# Substitutions in an antibody Fv against a Corynebacterium DUF3887 protein

The target was a DUF3887 domain-containing protein from Corynebacterium, possibly a single domain of it. Its site combined a helical stretch, hydrophobic in part and acidic toward one end, with neighbouring strands and loops.

Target sequence: MTATKTTHIAELGEKFLRHIINGEEAETVSMISPKLRKALPWSTIYSVWEDVLTETGAFESFDDTQVTSLGGTRTKEPTSQKLLSKILGTSLVITTLKHEAGEWMARVAFDRHENVIGLLILPVDATEFPF

Starting Fv: VH: QVQLQQSGPGLVKPSGTLSLTCAVSGASSEDGAPRSWVRQSPGRGLEWIGGIIYLLGITYSPSLKSRVTMSVDQPKNQFSLHLTSVTAADTAVYYCARGEKGLDYWGQGTLVTVSS VL: DIQLTQSPSSLSVSVGDRVTITCRASQALSKNLAWYQQKPGKAPKLLLYAVDNLESGVPSRFSGSGSGTDFTLTISSLQPEDFATYYCQHGALSRFFGGGTKVEIK

This is the structural model for those sequences.
């Protein structure tokens, strides 16, 4: 992956998260792979986001956005292995969401067509996650 | 119409592992709706154990996370609970449930007794 | 860590009474708040979600309101089938239940 493509994917990851942060349903859904939109519906994404805001307050900034390829992190949980094998993309964006009262790790998976095929928002100290 | 059917043993020895399975019918395993386990005992009321959101991950109750594992068998549209190192305090009715904004579908419940 | 305190813990009422149950949170909450009814020996049944939305098949005598730290469930005119325990629950990511409110015959 070239430096220009890596920068572009990182920007797409932050763009996707920014649409969620701003409550922009149509823009968020348009970035999700069409075949996965029922499995990753806006209502679920935004309910998770509302809980993030409830627990840690307003979003402030991204920190340390990184791009890796093909399941850059693996969990030991059997469920996570099965999910990862079905949603394996070519790129994974990992960033820190800094909030008023805490931080979260966000992970956004993209397929080779640059569509979102996975999203995780986890505590920064999480050690178990599917991708 | 979505239905949740629970299975698993109702008697578990102390220090053993509690294992329950929930079979989902009338909904796709990939429909995005969270799958949860909840338990209830006279002294604790309703207690959420953990949940699985397809493509969003697995979360566990902080008080139980060191002893709990959940898993999914997508071909069978089933999800399971494993709770290790059980004691009498884990005696409860265990429910599987489904839903995002609220748990709109529940299994029939399984009384699990930890014999001492 | 979010804690939900329901009040009262129990109440004795008559058919036809207006019943109000409160759920108070240790911090301000989003609108991811649900109410459940549970009868002995049965699984809980979802009544309301997102504070004030009735689940399908739930009678209109049930209503919800609130925001921030204070939420209420109201039964406008109690019916015989409404004697049950009621629970509030917050969250979609991590879920927290209130301690319950038992509504019983006076």
């Amino acid at each position: 992956m070239t430096a220009t493509k890596t920068t572009h994917i990182a920007e797409l990851g932050e763009k996707f998260l920014r649409h969620i942060i701003n409550g922009e349903e149509a823009e968020t859904v348009s970035m999700i792979s069409p075949k996965l939109r029922k499995a990753l519906p806006w209502s679920t994404i935004y309910s998770v986001w509302e809980d993030v805001l409830t627990e840690t307050g307003a979003f402030e900034s991204f920190d340390d956005t990184q791009v890796t390829s093909l399941g850059g992190t693996r969990t030991k949980e059997p469920t996570s292995q099965k999910l990862l094998s079905k949603i394996l993309g070519t790129s994974l964006v990992i960033t820190t969401l800094k909030h008023e009262a805490g931080e979260w790790m966000a992970r956004v998976a993209f397929d080779r067509h640059e569509n979102v095929i996975g999203l995780l928002i986890l505590p920064v100290d999480a050690t178990e996650f599917p991708f | 119409q979505v239905q949740l059917q629970q299975s698993g043993p109702g008697l578990v020895k102390p220090s053993g592992t509690l294992s329950l399975t929930c079979a989902v019918s009338g909904a796709s395993s990939e429909d995005g709706a969270p799958r949860s386990w909840v338990r209830q005992s006279p002294g604790r009321g309703l207690e959420w154990i953990g949940g699985i959101i397809y493509l969003l991950g697995i979360t566990y109750s902080p008080s139980l996370k060191s002893r709990v594992t959940m898993s999914v068998d997508q071909p069978k549209n089933q999800f399971s609970l494993h709770l290790t190192s059980v004691t009498a305090a884990d005696t409860a009715v265990y429910y599987c449930a489904r839903g995002e904004k609220g748990l709109d579908y529940w299994g029939q419940g399984t009384l699990v007794t930890v014999s001492s | 860590d979010i804690q939900l305190t329901q009040s009262p813990s129990s109440l004795s009422v008559s058919v036809g009474d207006r019943v109000t149950i409160t759920c108070r949170a240790s911090q301000a909450l989003s609108k991811n708040l649900a109410w459940y009814q549970q009868k002995p020996g049965k699984a809980p049944k979802l009544l309301l979600y997102a504070v004030d939305n009735l689940e399908s098949g739930v009678p209109s005598r049930f209503s919800g309101s609130g925001s921030g730290t204070d939420f209420t469930l109201t039964i406008s005119s109690l019916q015989p089938e409404d004697f049950a325990t009621y629970y509030c629950q917050h969250g979609a990511l991590s879920r927290f239940f209130g301690g319950g409110t038992k509504v019983e015959i006076k």

H: and L: mark the binder's heavy and light chains, and unprefixed residues belong to the target. Numbering runs sequentially along each chain rather than following an antibody scheme. All structures and binding outcomes were computed, and none was measured. Each design was compared with the parent sequence, meaning the best design up to that point.

## H:D31Q, H:L56W and L:N32A

This variant was predicted to bind the target worse, and was dropped. In the parent sequence, H:D31 grazed K38, H:L56 in CDR-H2 nestled against L40, T44 and L119, and L:N32 in CDR-L1 hydrogen-bonded to D51 and the S47 backbone. The variant could not be placed reliably. Tryptophan may have been too bulky, and alanine cannot make side-chain hydrogen bonds, but neither effect was isolated.

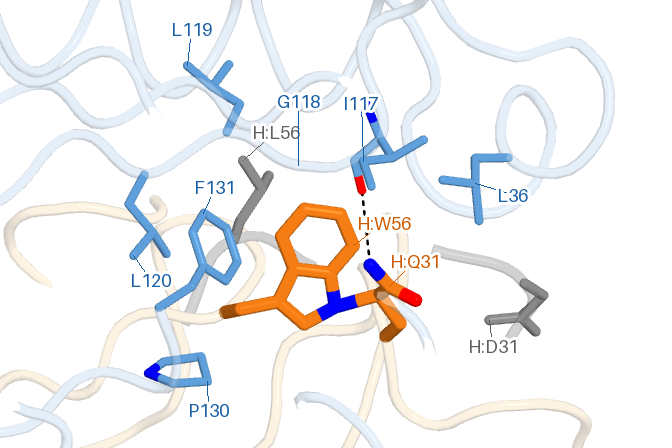
H:L56W and H:D31Q with target residues including L36, L119 and F131, with old side chains gray, new ones orange and the target's residues blue. Here and below, any dashes link polar atoms that lie close in one sampled model; only those that persist from model to model count as bonds in the text.

## L:G91H

The L:G91H binder was expected to bind more weakly than the parent sequence, and was set aside. The CDR-L3 glycine lay at the edge of D51, and the histidine variant had no dependable pose. A ring here may have crowded the loop whose next residues, L:A92 and L:L93, hydrogen-bonded to D51 through their backbone.

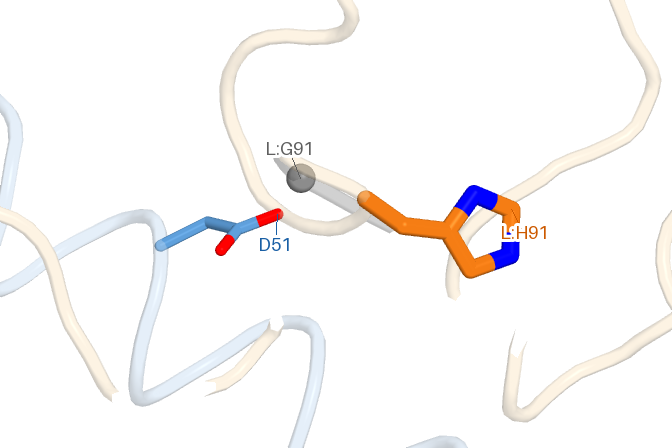
L:G91H beside D51, with the variant laid onto the earlier design's pose.

## H:I52Q and L:L29S

The modelled grip of this variant loosened, so the parent sequence stayed. H:I52 had no lasting target contact and L:L29 only brushed T54, so direct contacts did not explain the loss, and the new pose was uncertain. These hydrophobic side chains may have supported their loops from within.

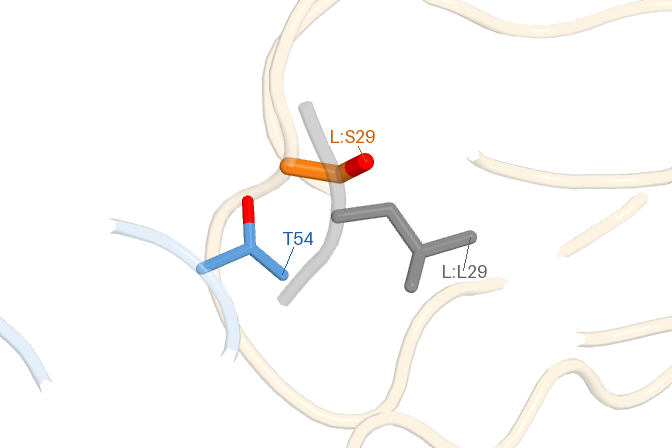
L:L29S beside T54.

## H:Y54H

The H:Y54H variant was predicted to bind about as well, and was not kept. The CDR-H2 tyrosine rested on A39 and L83, whereas the smaller histidine only skimmed A39. Elsewhere, L:A92 gained contact with S47. The tyrosine's packing therefore seemed dispensable in this background.

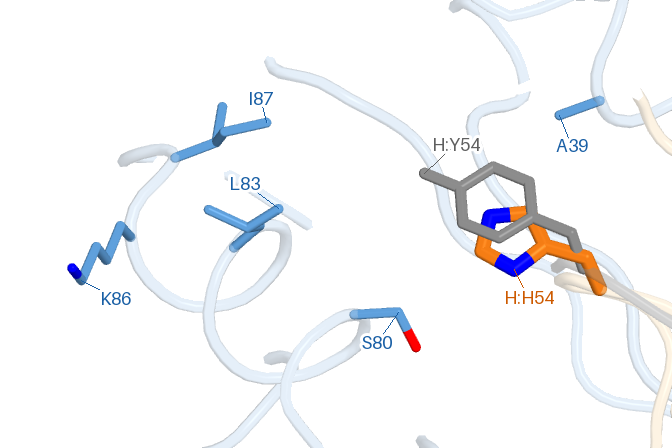
H:Y54H with A39, S80, L83, K86 and I87.

## L:S30N

The L:S30N binder was computed to bind more strongly and became the parent sequence. The CDR-L1 serine had leaned on E50 and hydrogen-bonded to T54 through its own backbone. Asparagine kept the E50 packing and hydrogen-bonded to D51, T54 and the E50 backbone. Its longer amide side chain, both donor and acceptor, probably suited this polar face of the helix.

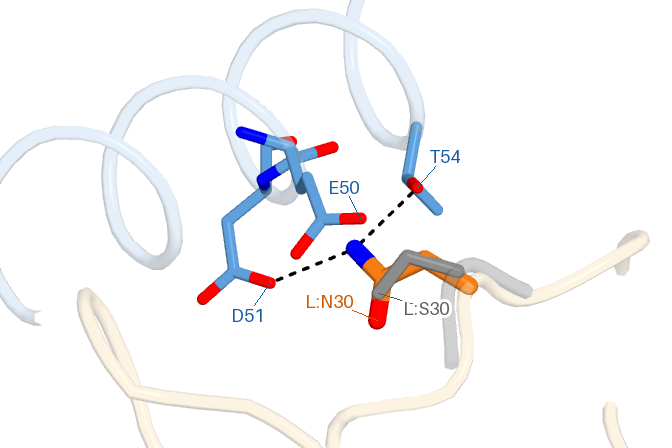
L:S30N with E50, D51 and T54.

## H:Y54D and L:S94T

The predicted grip neither tightened nor loosened, and neither substitution was retained. Aspartate gave up the tyrosine's packing against L83 and only grazed A39. At L:94 in CDR-L3, threonine stayed on the fringe of D51 and E55, as serine had. New contacts, H:I53 with T44 and H:E100 with S43, may have offset the lost packing.

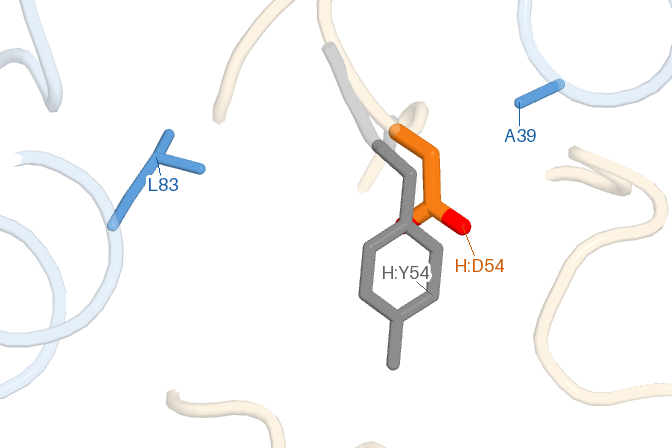
H:Y54D with A39 and L83.

## H:E30Q, H:L56D and L:L93Y

This variant was predicted to bind far worse, and was discarded with no trustworthy pose. H:E30 had been peripheral, near K38 and A39, but H:L56 had lain against L40, T44 and L119, and L:L93 against D51 and W104. Burying aspartate among hydrophobic groups is costly, and tyrosine may have overfilled the space beside W104. Either could have driven the loss.

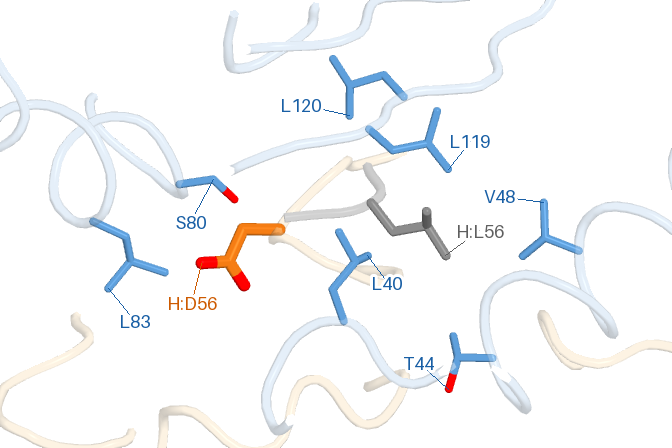
H:L56D with target residues including L40, T44 and L119, with the variant laid onto the earlier design's pose.

## H:E30Y, H:G32A and H:P34A

This CDR-H1 variant was expected to bind more strongly, and all three substitutions passed into the parent sequence. H:G32 had only brushed K38 and A39, while alanine set its methyl group against P41 and T44. H:Y30 remained peripheral, near A39 and L83, and H:34 made no lasting contact as either proline or alanine.

The gain came although H:E100 lost its T44 packing and S47 hydrogen bond, and L:L93 its packing against D51. A closer fit at H:32 was a plausible cause, but so was a change in loop shape.

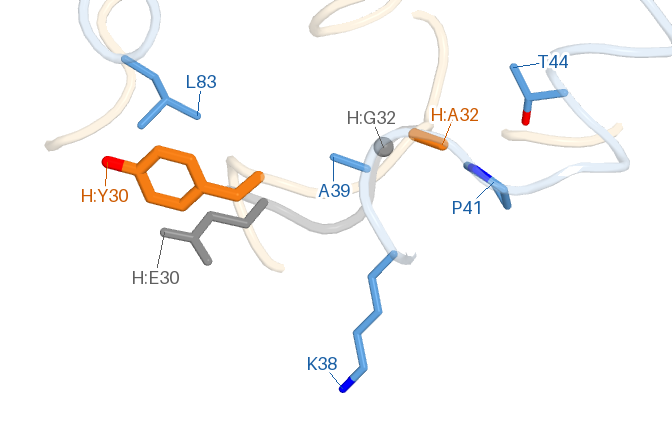
H:G32A and H:E30Y with K38, A39, P41, T44 and L83.

## H:I58F, L:N30H and L:N32K

The modelled grip loosened greatly, and the design was dropped. L:K32 still hydrogen-bonded to S47 and formed salt bridges with E50 and D51, while H:F58 reached F129 and P130 where isoleucine had just grazed L122. However, L:H30 kept none of the asparagine's bonds to E50, D51 and T54. The hydrogen bonds from L:Q27 to T54 and H:Y60 to E128 also vanished, though L:I2 now met T54. The new salt bridges apparently could not make up for the disrupted network.

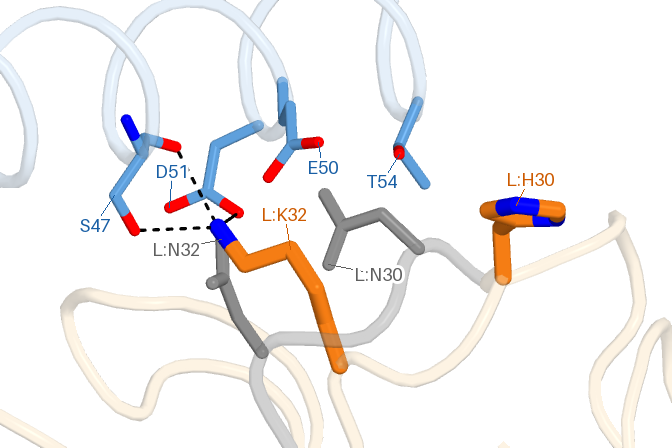
L:N32K and L:N30H with S47, E50, D51 and T54.

## H:Y30A, H:L55W and L:Q27S

This variant was predicted to bind about as well, leaving the parent sequence unchanged. H:W55 preserved the leucine's backbone-to-backbone hydrogen bond with L119 and added packing against A39, L84 and F131. Meanwhile L:S27 lost the glutamine's bond to the T54 backbone, L:N32 lost its packing against S47, and H:A30 stayed marginal, near A39. Gains and losses may have cancelled.

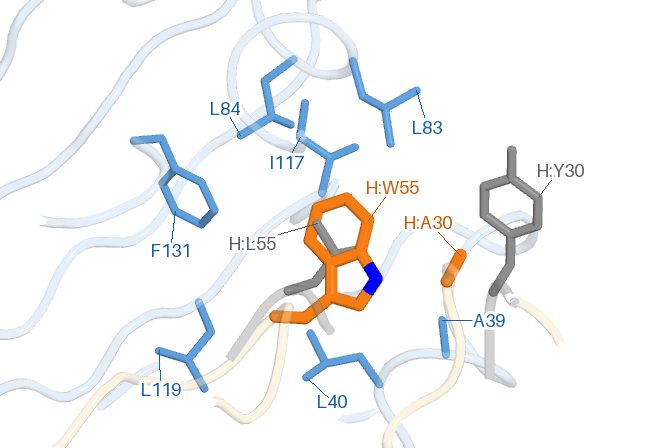
H:L55W and H:Y30A with target residues including A39, L84, L119 and F131.

## H:Y54D and L:L29M

This binder was computed to bind far more weakly than the parent sequence, and was not kept. H:D54 lost the tyrosine's light touch on A39 and L83, while L:M29 grazed T54 just as leucine had. These small changes did not explain so large a drop. Since H:Y54D had been tolerated earlier, the methionine or the since-altered CDR-H1 may have mattered.

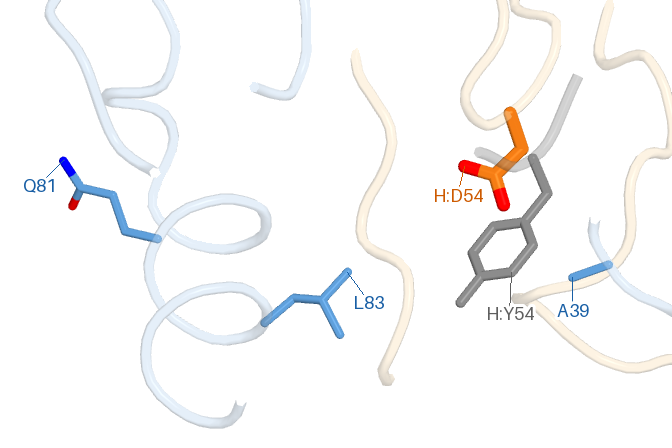
H:Y54D with A39, Q81 and L83.

## L:H90F and L:S94R

The predicted grip tightened, and both CDR-L3 substitutions joined the parent sequence. Histidine and serine had made only glancing contacts around D51. Now L:F90 rested against T54, L:R94 formed a salt bridge with E55 and lay against W104, and L:L93 regained its packing against D51. Arginine plausibly succeeded by offering both a positive tip for the acid and a long stem for the indole, though its share of the gain was not isolated.

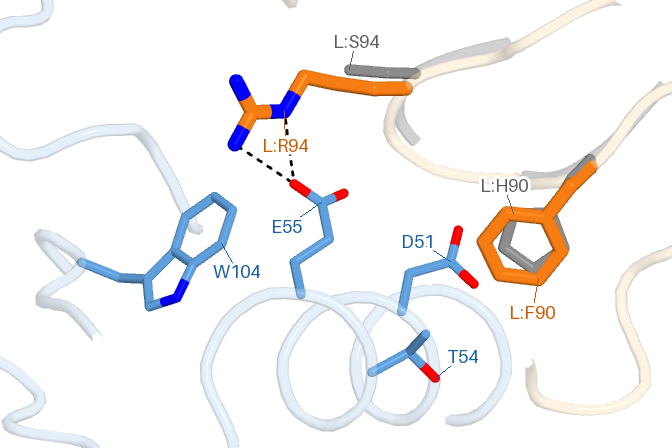
L:S94R and L:H90F with D51, T54, E55 and W104.

## H:Y54W, H:I58L and L:L29V

This variant was predicted to bind about as well, and was not carried forward. H:W54 kept the tyrosine's contact with L83 but not with A39. H:L58 met P130 where isoleucine had skimmed L122, and L:V29 sat more firmly against T54 than leucine had. These hydrophobic exchanges seemed to shift the packing without improving it.

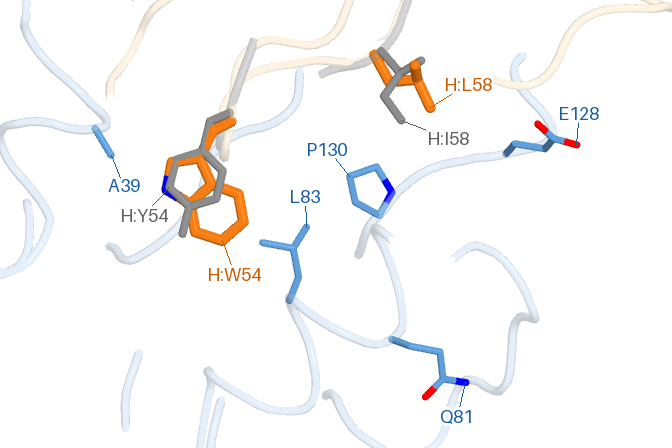
H:Y54W and H:I58L with A39, Q81, L83, E128 and P130.

## H:L55I and L:L29T

This binder was expected to bind more weakly, so the parent sequence remained. H:L55 had lain among L36, L40, L83 and L84 while bonding backbone to backbone with L119. Isoleucine touched only L40 and L119 and lost that bond, perhaps because branching near the backbone disturbed the pairing. L:T29 brushed T54 as leucine had, but its polarity could also have unsettled CDR-L1.

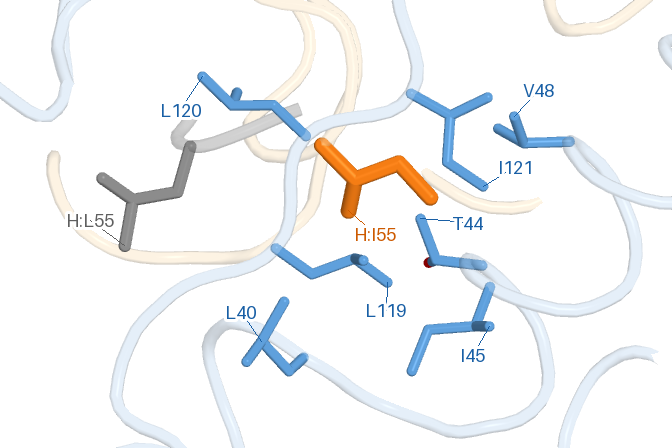
H:L55I with target residues including L40, T44 and L119, with the old binder laid onto the new pose.

## H:A32W and H:I58L

The modelled grip loosened, and neither substitution was kept. H:A32 had fitted against A39, P41 and T44. Tryptophan contacted A39, L40 and P41 and hydrogen-bonded to the K38 and A39 backbone, but left T44. H:L58 moved from isoleucine's place near L122 to meet E128. The contacts alone did not explain the loss. Because H:I58L had appeared in a neutral design, strain from the bulky tryptophan was the likelier cause.

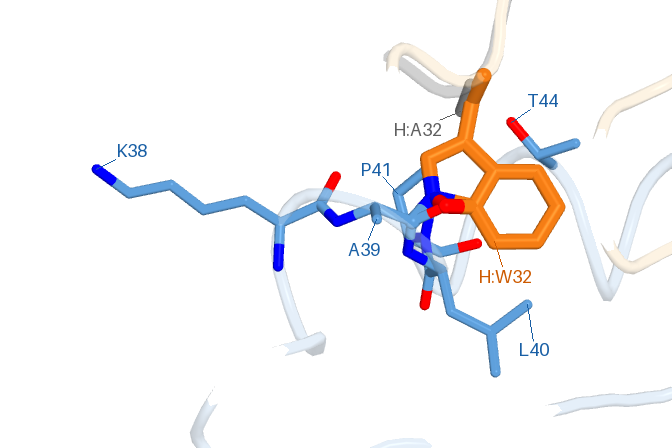
H:A32W with K38, A39, L40, P41 and T44.

## The final design and the target's preferences

The best design carried H:E30Y, H:G32A, H:P34A, L:S30N, L:H90F and L:S94R. It was predicted to bind far better than the starting Fv, with a confidently modelled interface.

Final Fv: VH: QVQLQQSGPGLVKPSGTLSLTCAVSGASSYDAAARSWVRQSPGRGLEWIGGIIYLLGITYSPSLKSRVTMSVDQPKNQFSLHLTSVTAADTAVYYCARGEKGLDYWGQGTLVTVSS VL: DIQLTQSPSSLSVSVGDRVTITCRASQALNKNLAWYQQKPGKAPKLLLYAVDNLESGVPSRFSGSGSGTDFTLTISSLQPEDFATYYCQFGALRRFFGGGTKVEIK

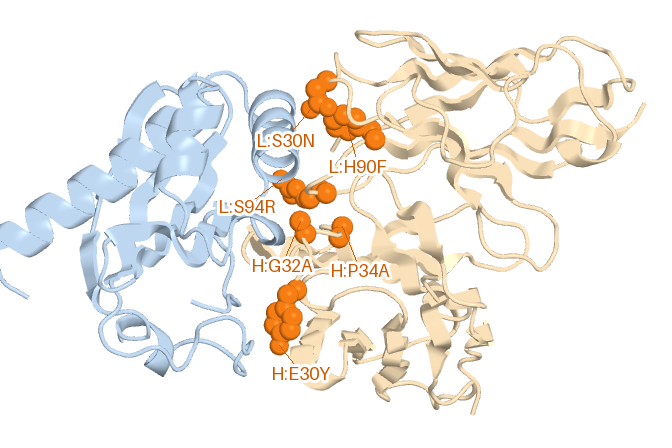
The whole final complex, with the target pale blue, the binder pale orange and side chains that differ from the start shown as orange spheres.

On the hydrophobic side of the site, the predictions favored leucines at H:55 and H:56, covering L36, L40, I45, L83 and L84 and pairing with the L119 backbone. Tryptophan appeared tolerable at H:55, and a small alanine suited H:32 beside P41 and T44. H:Y54 was often replaceable, while H:Y60 with E128 and H:K65 with D125 supplied further polar contacts.

Along the polar helix face, they favored asparagines at L:30 and L:32, and an undisturbed CDR-L3 backbone bonding to D51, with glycine at L:91. They also favored leucine at L:93 against V48 and W104, phenylalanine at L:90 against T54, and arginine at L:94 reaching E55.

Histidine at L:91 was the only substitution predicted to weaken binding on its own. Evidence from combined substitutions also argued against bulk at H:32 or L:93, bulk or charge at H:56, isoleucine at H:55, polar residues or methionine at L:29, and trading the CDR-L1 hydrogen-bond network for salt bridges.